Mutating a minibinder against a PK_C domain-containing protein

Target, a PK_C domain-containing protein from Hymenolepididae: SVVSVVTAGPCCPVIAITRHPQVARHLRAYRGLFPFVYTGEKLESWSEDMDMRINAAVTAARRAGIVHPQNNVIIVTGSIAGSGNTNTMQVFQVS

Starting binder: MSEKEKKVEEIERELKKEVTEALEEIEKQGKSQETFARAIGAVLSIFEKFYEKYPEELKDADIASSIMSKILDLVKELLEEEQ

This is the structural model for those sequences.
Amino acid sequence: SVVSVVTAGPCCPVIAITRHPQVARHLRAYRGLFPFVYTGEKLESWSEDMDMRINAAVTAARRAGIVHPQNNVIIVTGSIAGSGNTNTMQVFQVS
Amino acid sequence: MSEKEKKVEEIERELKKEVTEALEEIEKQGKSQETFARAIGAVLSIFEKFYEKYPEELKDADIASSIMSKILDLVKELLEEEQ
Repeated sequence: SVVSVVTAGPCCPVIAITRHPQVARHLRAYRGLFPFVYTGEKLESWSEDMDMRINAAVTAARRAGIVHPQNNVIIVTGSIAGSGNTNTMQVFQVS
Repeated sequence: MSEKEKKVEEIERELKKEVTEALEEIEKQGKSQETFARAIGAVLSIFEKFYEKYPEELKDADIASSIMSKILDLVKELLEEEQ
């Protein structure tokens, strides 16, 4: 199952970044998937905007005890600037 | 059924079609935490596209929540059956 895959996948949590609280609410039902609602200003530079979203999400996850320094985390976003599904997922090492 | 309810069903149908098409491509990669993450990312990207296309309908949190729930059921169905 989707829940089973995430639970049985031993390696790292998945952080889903969204601007929409209603989306985040539904994603909380999946073990191992940690939604983060990003409310910051959208920046014109796609790469700078993405960096800001990721840093905010990882900071929140550290404060919540979900990740620790040197852990890897999978980041997924709904950003469509630059397009393509491969641009919506990346592995990030917590510093 | 009201005109609003008919519009919501149309949006849901269109969204389910796009998600299904994206998930079929992701399924080719097999079952893993990576494919689960890619599926979630695809759903988020498609949802953002629809939020821009149908802002009046999707600003309603109950409507957006209902649609998201049904879309996530699709993700569950596709990934669970590959076990």

All structures and binding effects here are computed predictions, not measurements.

1. Is the binder worse after F47H than the starting design is? Prediction: No, it binds about the same. Phe47, on binder helix 2, rests against target Val23. Histidine keeps that contact and adds target His20, while binder Met68 loses target Leu27. Either flat ring seems to fit, and the starting design remains the running best.

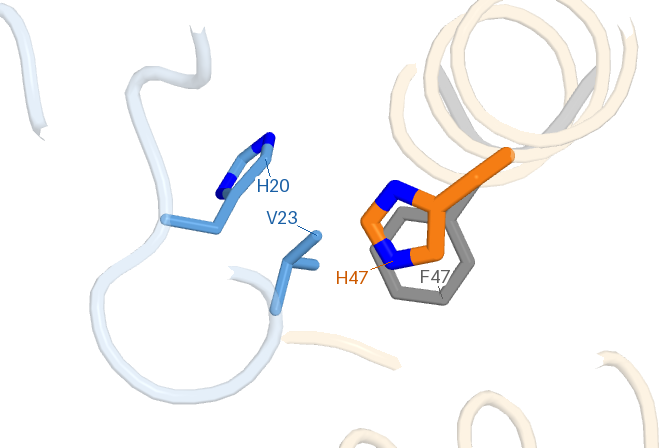
F47H beside target His20 and Val23, with the old side chain gray, the new one orange and target residues blue. The close-ups each come from a single predicted structure, whose polar contacts are dashed; a bond that most other predictions lack is treated as absent in the text.

2. With S45N+S69A+Q83L, is binding tightened or loosened? Prediction: Seemingly neither. Binder Ser45 only grazes the target's loops, whereas the longer asparagine reaches target Thr88. Position 69 still just brushes target His26, and position 83 has no lasting contact. Binder Glu52 gains a salt bridge to target Lys42 without evident benefit, and the mutations are dropped.

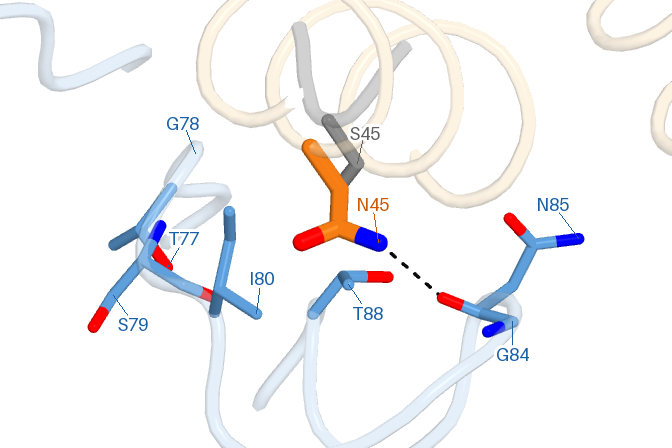
S45N near target Thr88 and the loop from Thr77 to Ile80.

3. Does Q33I+G41A+L79M improve binding? Prediction: No, it is roughly neutral. Isoleucine keeps binder Gln33's contacts with target Val14 and Ile74 but cannot make its hydrogen bond to the target's Cys12 backbone. Binder Ala41 gains target Val76 and Thr88, binder Phe36 loses target Leu33, and position 79 stays off the interface. Gains and losses may cancel, and nothing is kept.

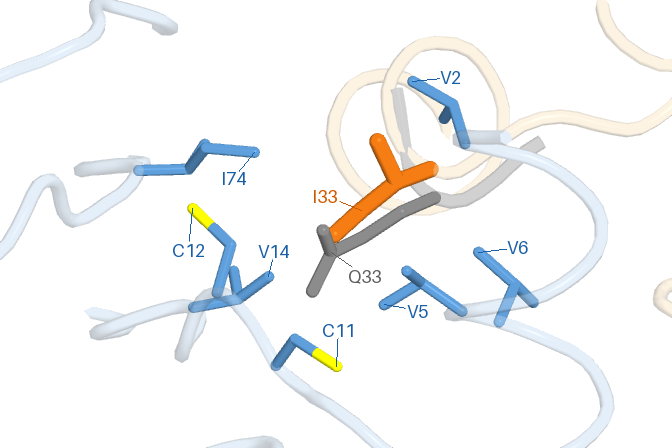
Q33I among target residues including Cys12, Val14 and Ile74.

4. What does G41A alone do to the strength of the complex? Prediction: Nothing notable. Glycine on binder helix 2 scarcely reaches the target, while alanine sets a methyl group against target Val76 and Thr88. Alanine also generally suits helices better, but these advantages appear too small to matter alone, so the running best stands.

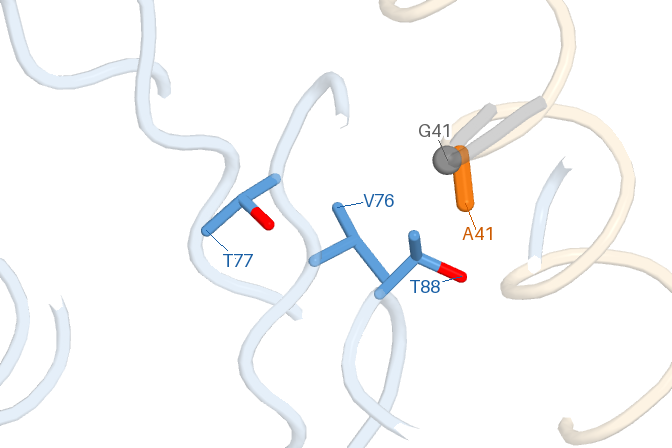
G41A facing target Val76, Thr77 and Thr88.

5. Should E48H+S65Q+E80H be a priority when choosing binders to make? Prediction: No, binding falls sharply. In the running best, Glu48 hydrogen-bonds to target His20, Ser65 does so to target His26, and Glu80 makes no stable contact. The candidate cannot be placed reliably on the target and is discarded. Disrupting those bonds is a plausible cause, though no single mutation can be blamed.

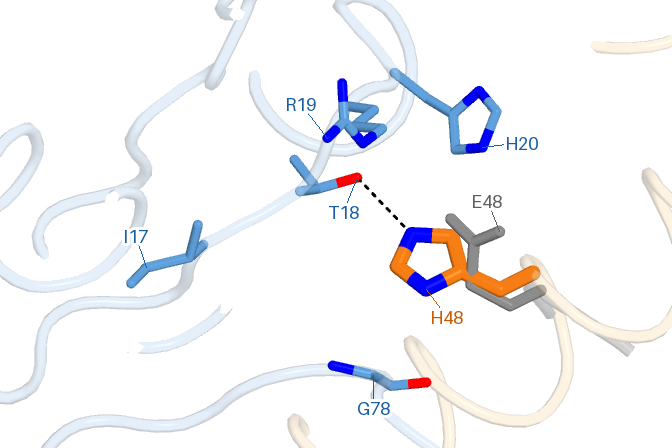
E48H near target Thr18, Arg19, His20 and Gly78.

6. Is the binder worse after E48A than the running best is? Prediction: Yes, it binds far worse. Alanine cannot hydrogen-bond to target His20 and only skims target Gly78. At the other end of helix 2, binder Gln33 loses target Cys12, Val14 and Ile74. This suggests that Glu48 helps seat the whole helix, and it stays.

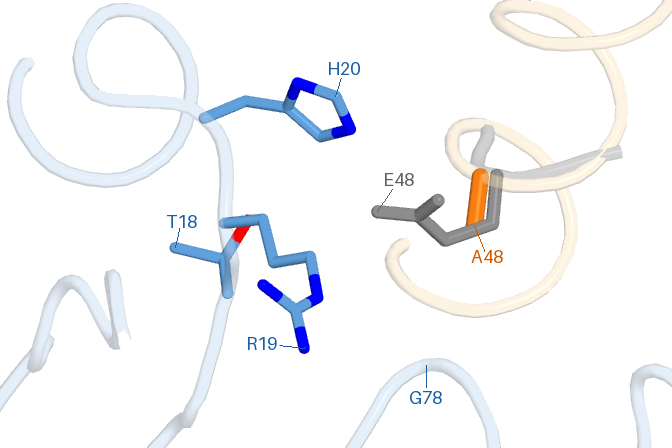
E48A with target Thr18, Arg19, His20 and Gly78.

7. Does S69G tighten or loosen binding? Prediction: Neither, by the look of it. Serine and glycine both lie at the fringe of target His26, so removing the side chain from binder helix 4 probably costs little. Binder Met68 loses target Leu27, and the mutation is not adopted.

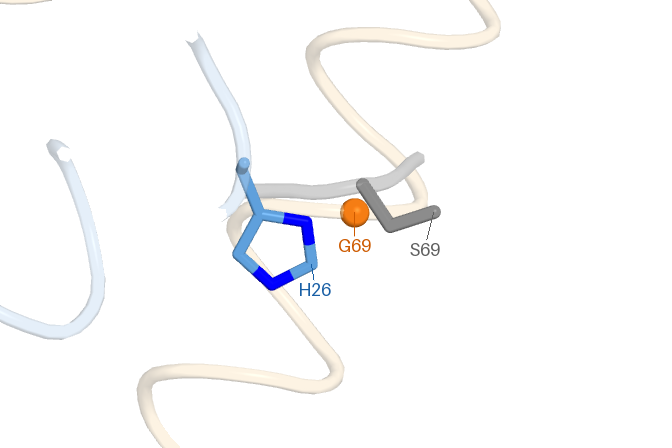
S69G next to target His26.

8. Does E34N+L44F+E48Q improve binding? Prediction: No, it makes binding much worse. Beforehand, binder Glu34 touches target Met89, binder Leu44 lies on target Val76 and Thr77, and binder Glu48 bonds to target His20. No trustworthy bound arrangement emerges for the candidate, which is rejected. Phenylalanine might crowd the site, or the lost charge at 48 might matter, but the effects cannot be separated.

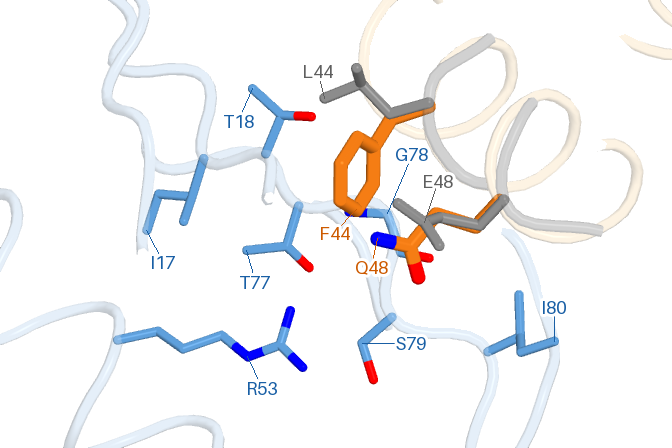
L44F+E48Q, laid onto the earlier design's pose, near target residues including Ile17, Thr18, Thr77 and Gly78.

9. What does D73E do to the strength of the complex? Prediction: Nothing of note. Neither acid at this spot on binder helix 4 holds a contact with the target, so a longer side chain with the same charge presumably has little to act on. Asp73 stays.

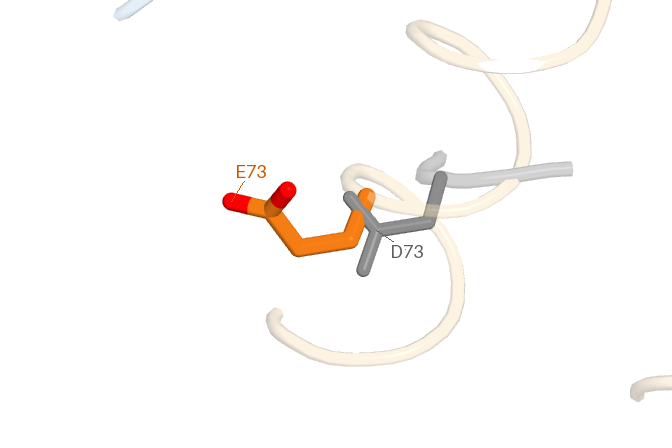
D73E, with no target residue close enough to draw.

10. Does A22L deserve priority? Prediction: Not particularly, as binding is essentially unchanged. Position 22 is on binder helix 1, and even the larger leucine finds no steady partner on the target. Binder Met68 again loses target Leu27 at no apparent cost, and the mutation is left out.

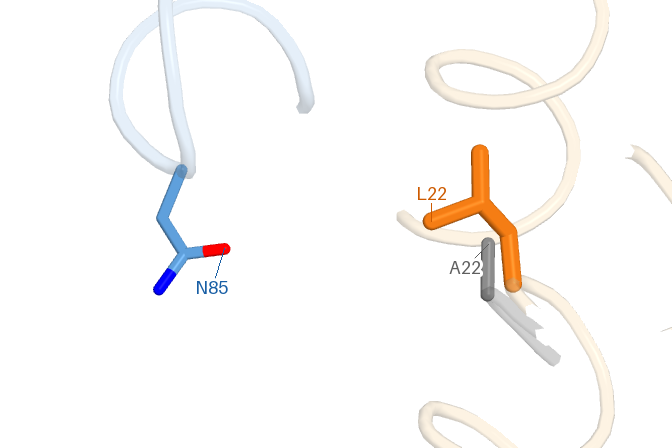
A22L with target Asn85.

11. Is the binder worse after A64M than the running best is? Prediction: No, it binds better. Alanine and methionine on binder helix 4 both lean on target Gln22, and binder Met68 loses target Leu27, so the contacts alone do not explain the gain. The long, flexible methionine may cover more of the target helix. A64M joins the running best.

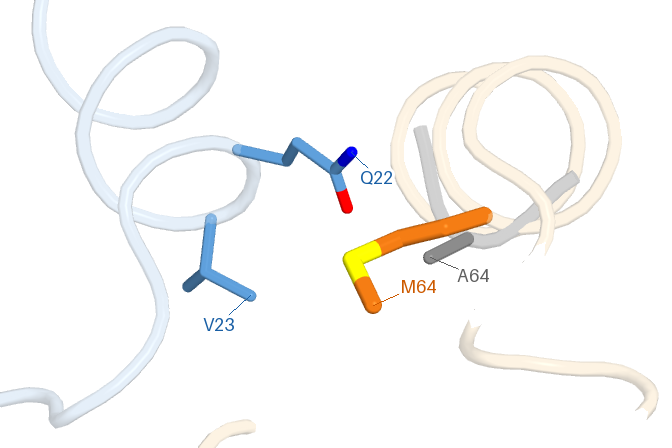
A64M beside target Gln22 and Val23.

12. With S65D, is binding tightened or loosened? Prediction: Tightened, by the look of it. Binder Ser65 hydrogen-bonds to target His26 through both backbone and side chain. Aspartate gives up the backbone bond, keeps the other and adds a salt bridge to target Arg25. Pairing those opposite charges is the likely benefit, and S65D is carried forward with A64M.

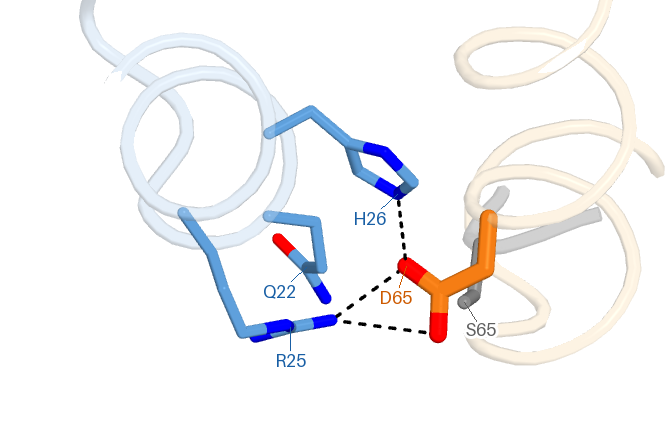
S65D facing target Gln22, Arg25 and His26.

13. Does R38Q+A61P+S69G improve binding? Prediction: No, it is about neutral. Glutamine lies against target Met89 just as binder Arg38 does, suggesting that this contact needs no positive charge. Binder positions 61 and 69 remain in only glancing contact with target Gln22 and His26, respectively. The running best is unchanged.

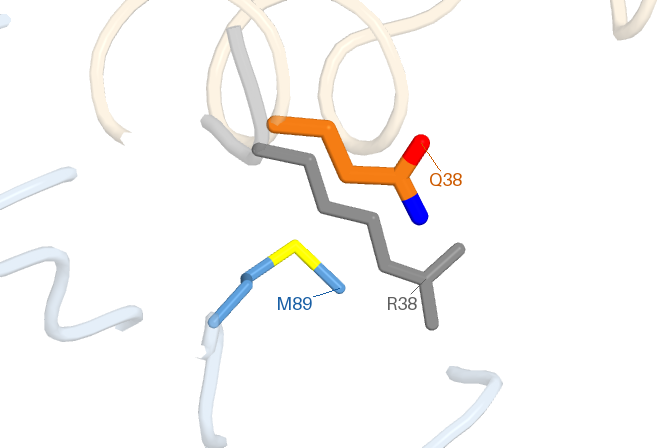
R38Q beside target Met89.

14. What does G41A+A61P+M68A do to the strength of the complex? Prediction: It strengthens it. Binder Ala41 again meets target Val76 and Thr88, and position 61 still hardly reaches target Gln22. Shortening binder Met68 trades target His26 for Gln22 while keeping Val23. Binder Phe36, Ile40 and Met64 gain target Val14, Tyr30 and His20, respectively, while binder Phe47 loses target His20 and binder Leu72 stops packing against target Tyr30. A smaller residue at 68 may let the helices settle differently. G41A and A61P have appeared in neutral candidates, but M68A is never tested alone, so credit belongs to the combination. All three enter the running best.

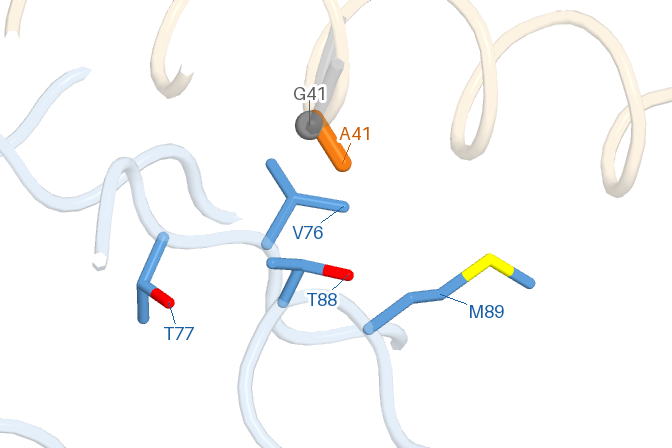
G41A with target Val76, Thr77, Thr88 and Met89.

15. Should A41L be prioritized? Prediction: There is no particular reason to, as binding stays about level. Leucine keeps target Val76 and Thr88 and adds Thr77 and Asn87. Binder Ser45 gains a hydrogen bond to target Asn87 and binder Glu48 a salt bridge to target Arg19, but binder Leu44 loses target Thr77. The site seems to accept bulk without rewarding it, so Ala41 stays.

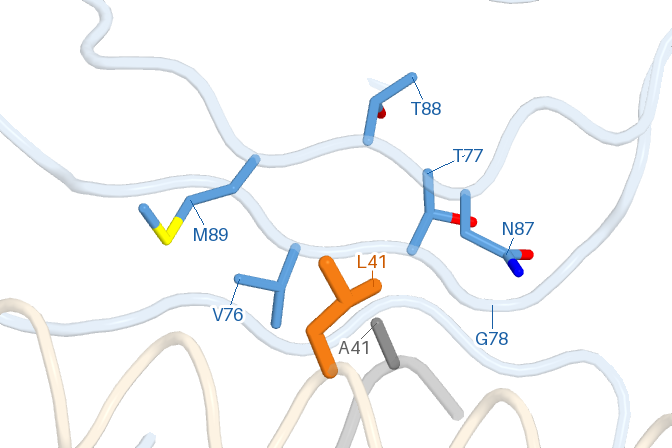
A41L among target residues including Val76, Thr77, Asn87 and Thr88.

16. Is the binder worse after A37T+L44Q+L72P than the running best is? Prediction: Yes, far worse. Binder position 37 keeps target Met89 but loses Val14. Position 44 leaves target Ala16, Val76 and Thr77 for Leu27, Gly78 and a hydrogen bond to the Ile17 backbone. Position 72 gives up target Val23, His26 and Leu27 and its backbone bond to Tyr30, resting instead on Ala29 and Tyr30. The whole binder shifts, and its Phe36 loses target Val14 and Tyr30. Polar groups on a nonpolar surface and a proline inside helix 4 could each contribute. None is kept.

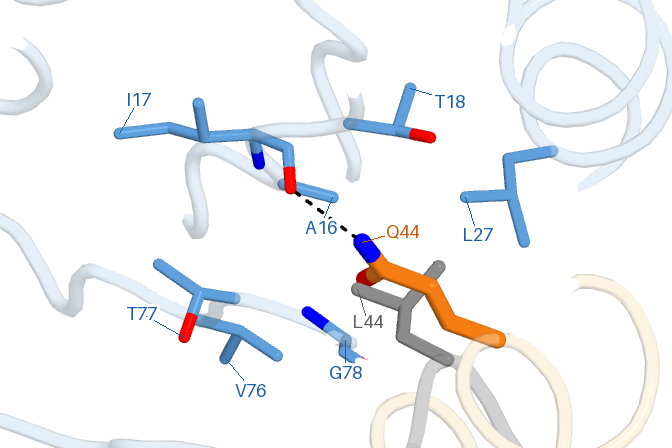
L44Q among target residues including Ala16, Ile17, Leu27 and Val76.

17. With I40W, is binding tightened or loosened? Prediction: Loosened, it appears. Binder Ile40 fits among target Tyr30, Leu33 and Val76, and tryptophan exchanges Val76 for Leu27. Binder Glu48 gains a salt bridge to target Arg19, but binder Val75 loses target Tyr30 and binder Lys76 loses its hydrogen bond to the target's Ala29 backbone. The large ring may wedge that end of helix 4 away, and Ile40 is retained.

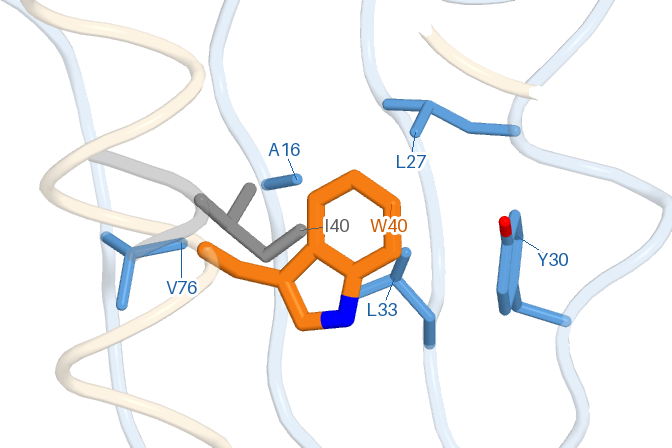
I40W with target Ala16, Leu27, Tyr30, Leu33 and Val76.

18. Does K49N improve binding? Prediction: No, it is roughly neutral. Lys49 on binder helix 2 has no persistent target contact, and asparagine merely grazes target Ser79. The position seems too peripheral for this change to matter, and it is not taken up.

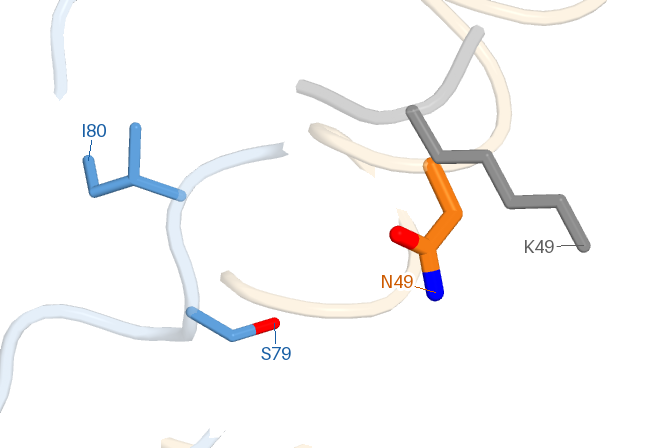
K49N near target Ser79 and Ile80.

The best design overall carries G41A+A61P+A64M+S65D+M68A. It is predicted to bind far better than the start, with a confidently modelled interface.

Final binder: MSEKEKKVEEIERELKKEVTEALEEIEKQGKSQETFARAIAAVLSIFEKFYEKYPEELKDPDIMDSIASKILDLVKELLEEEQ

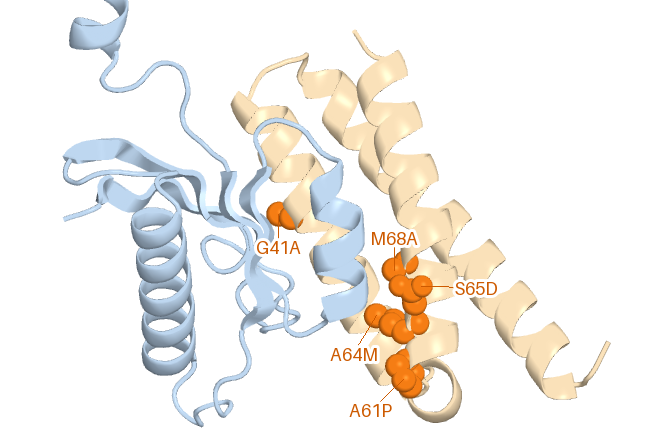
The final complex, with the target pale blue, the binder pale orange and side chains that differ from the start as orange spheres.

The predictions favor a binder that covers the target's nonpolar surface with helices 2 and 4. Binder Phe36, Ala37, Ile40 and Leu44 lie across target Val14, Ala16, Leu33, Val76 and Met89, while binder Leu72 meets target Val23, His26 and Leu27. Nonpolar side chains of about these sizes appear to suit this core. Methionine is favored over alanine at binder position 64, and a small Ala68 is favored in company with Ala41 and Pro61.

Around the core, the predictions favor two binder acids: Glu48, hydrogen-bonded to target His20, and Asp65, paired with target Arg25 and His26. Every candidate that replaces Glu48 is predicted to bind far worse, although only E48A isolates the position. The predictions also argue against tryptophan at 40, and against combining polar residues at 37 and 44 with proline at 72. The changes tried at outlying binder positions such as 22, 49, 69 and 73 offer little, and extra contacts alone, as with Leu41, do not ensure stronger predicted binding.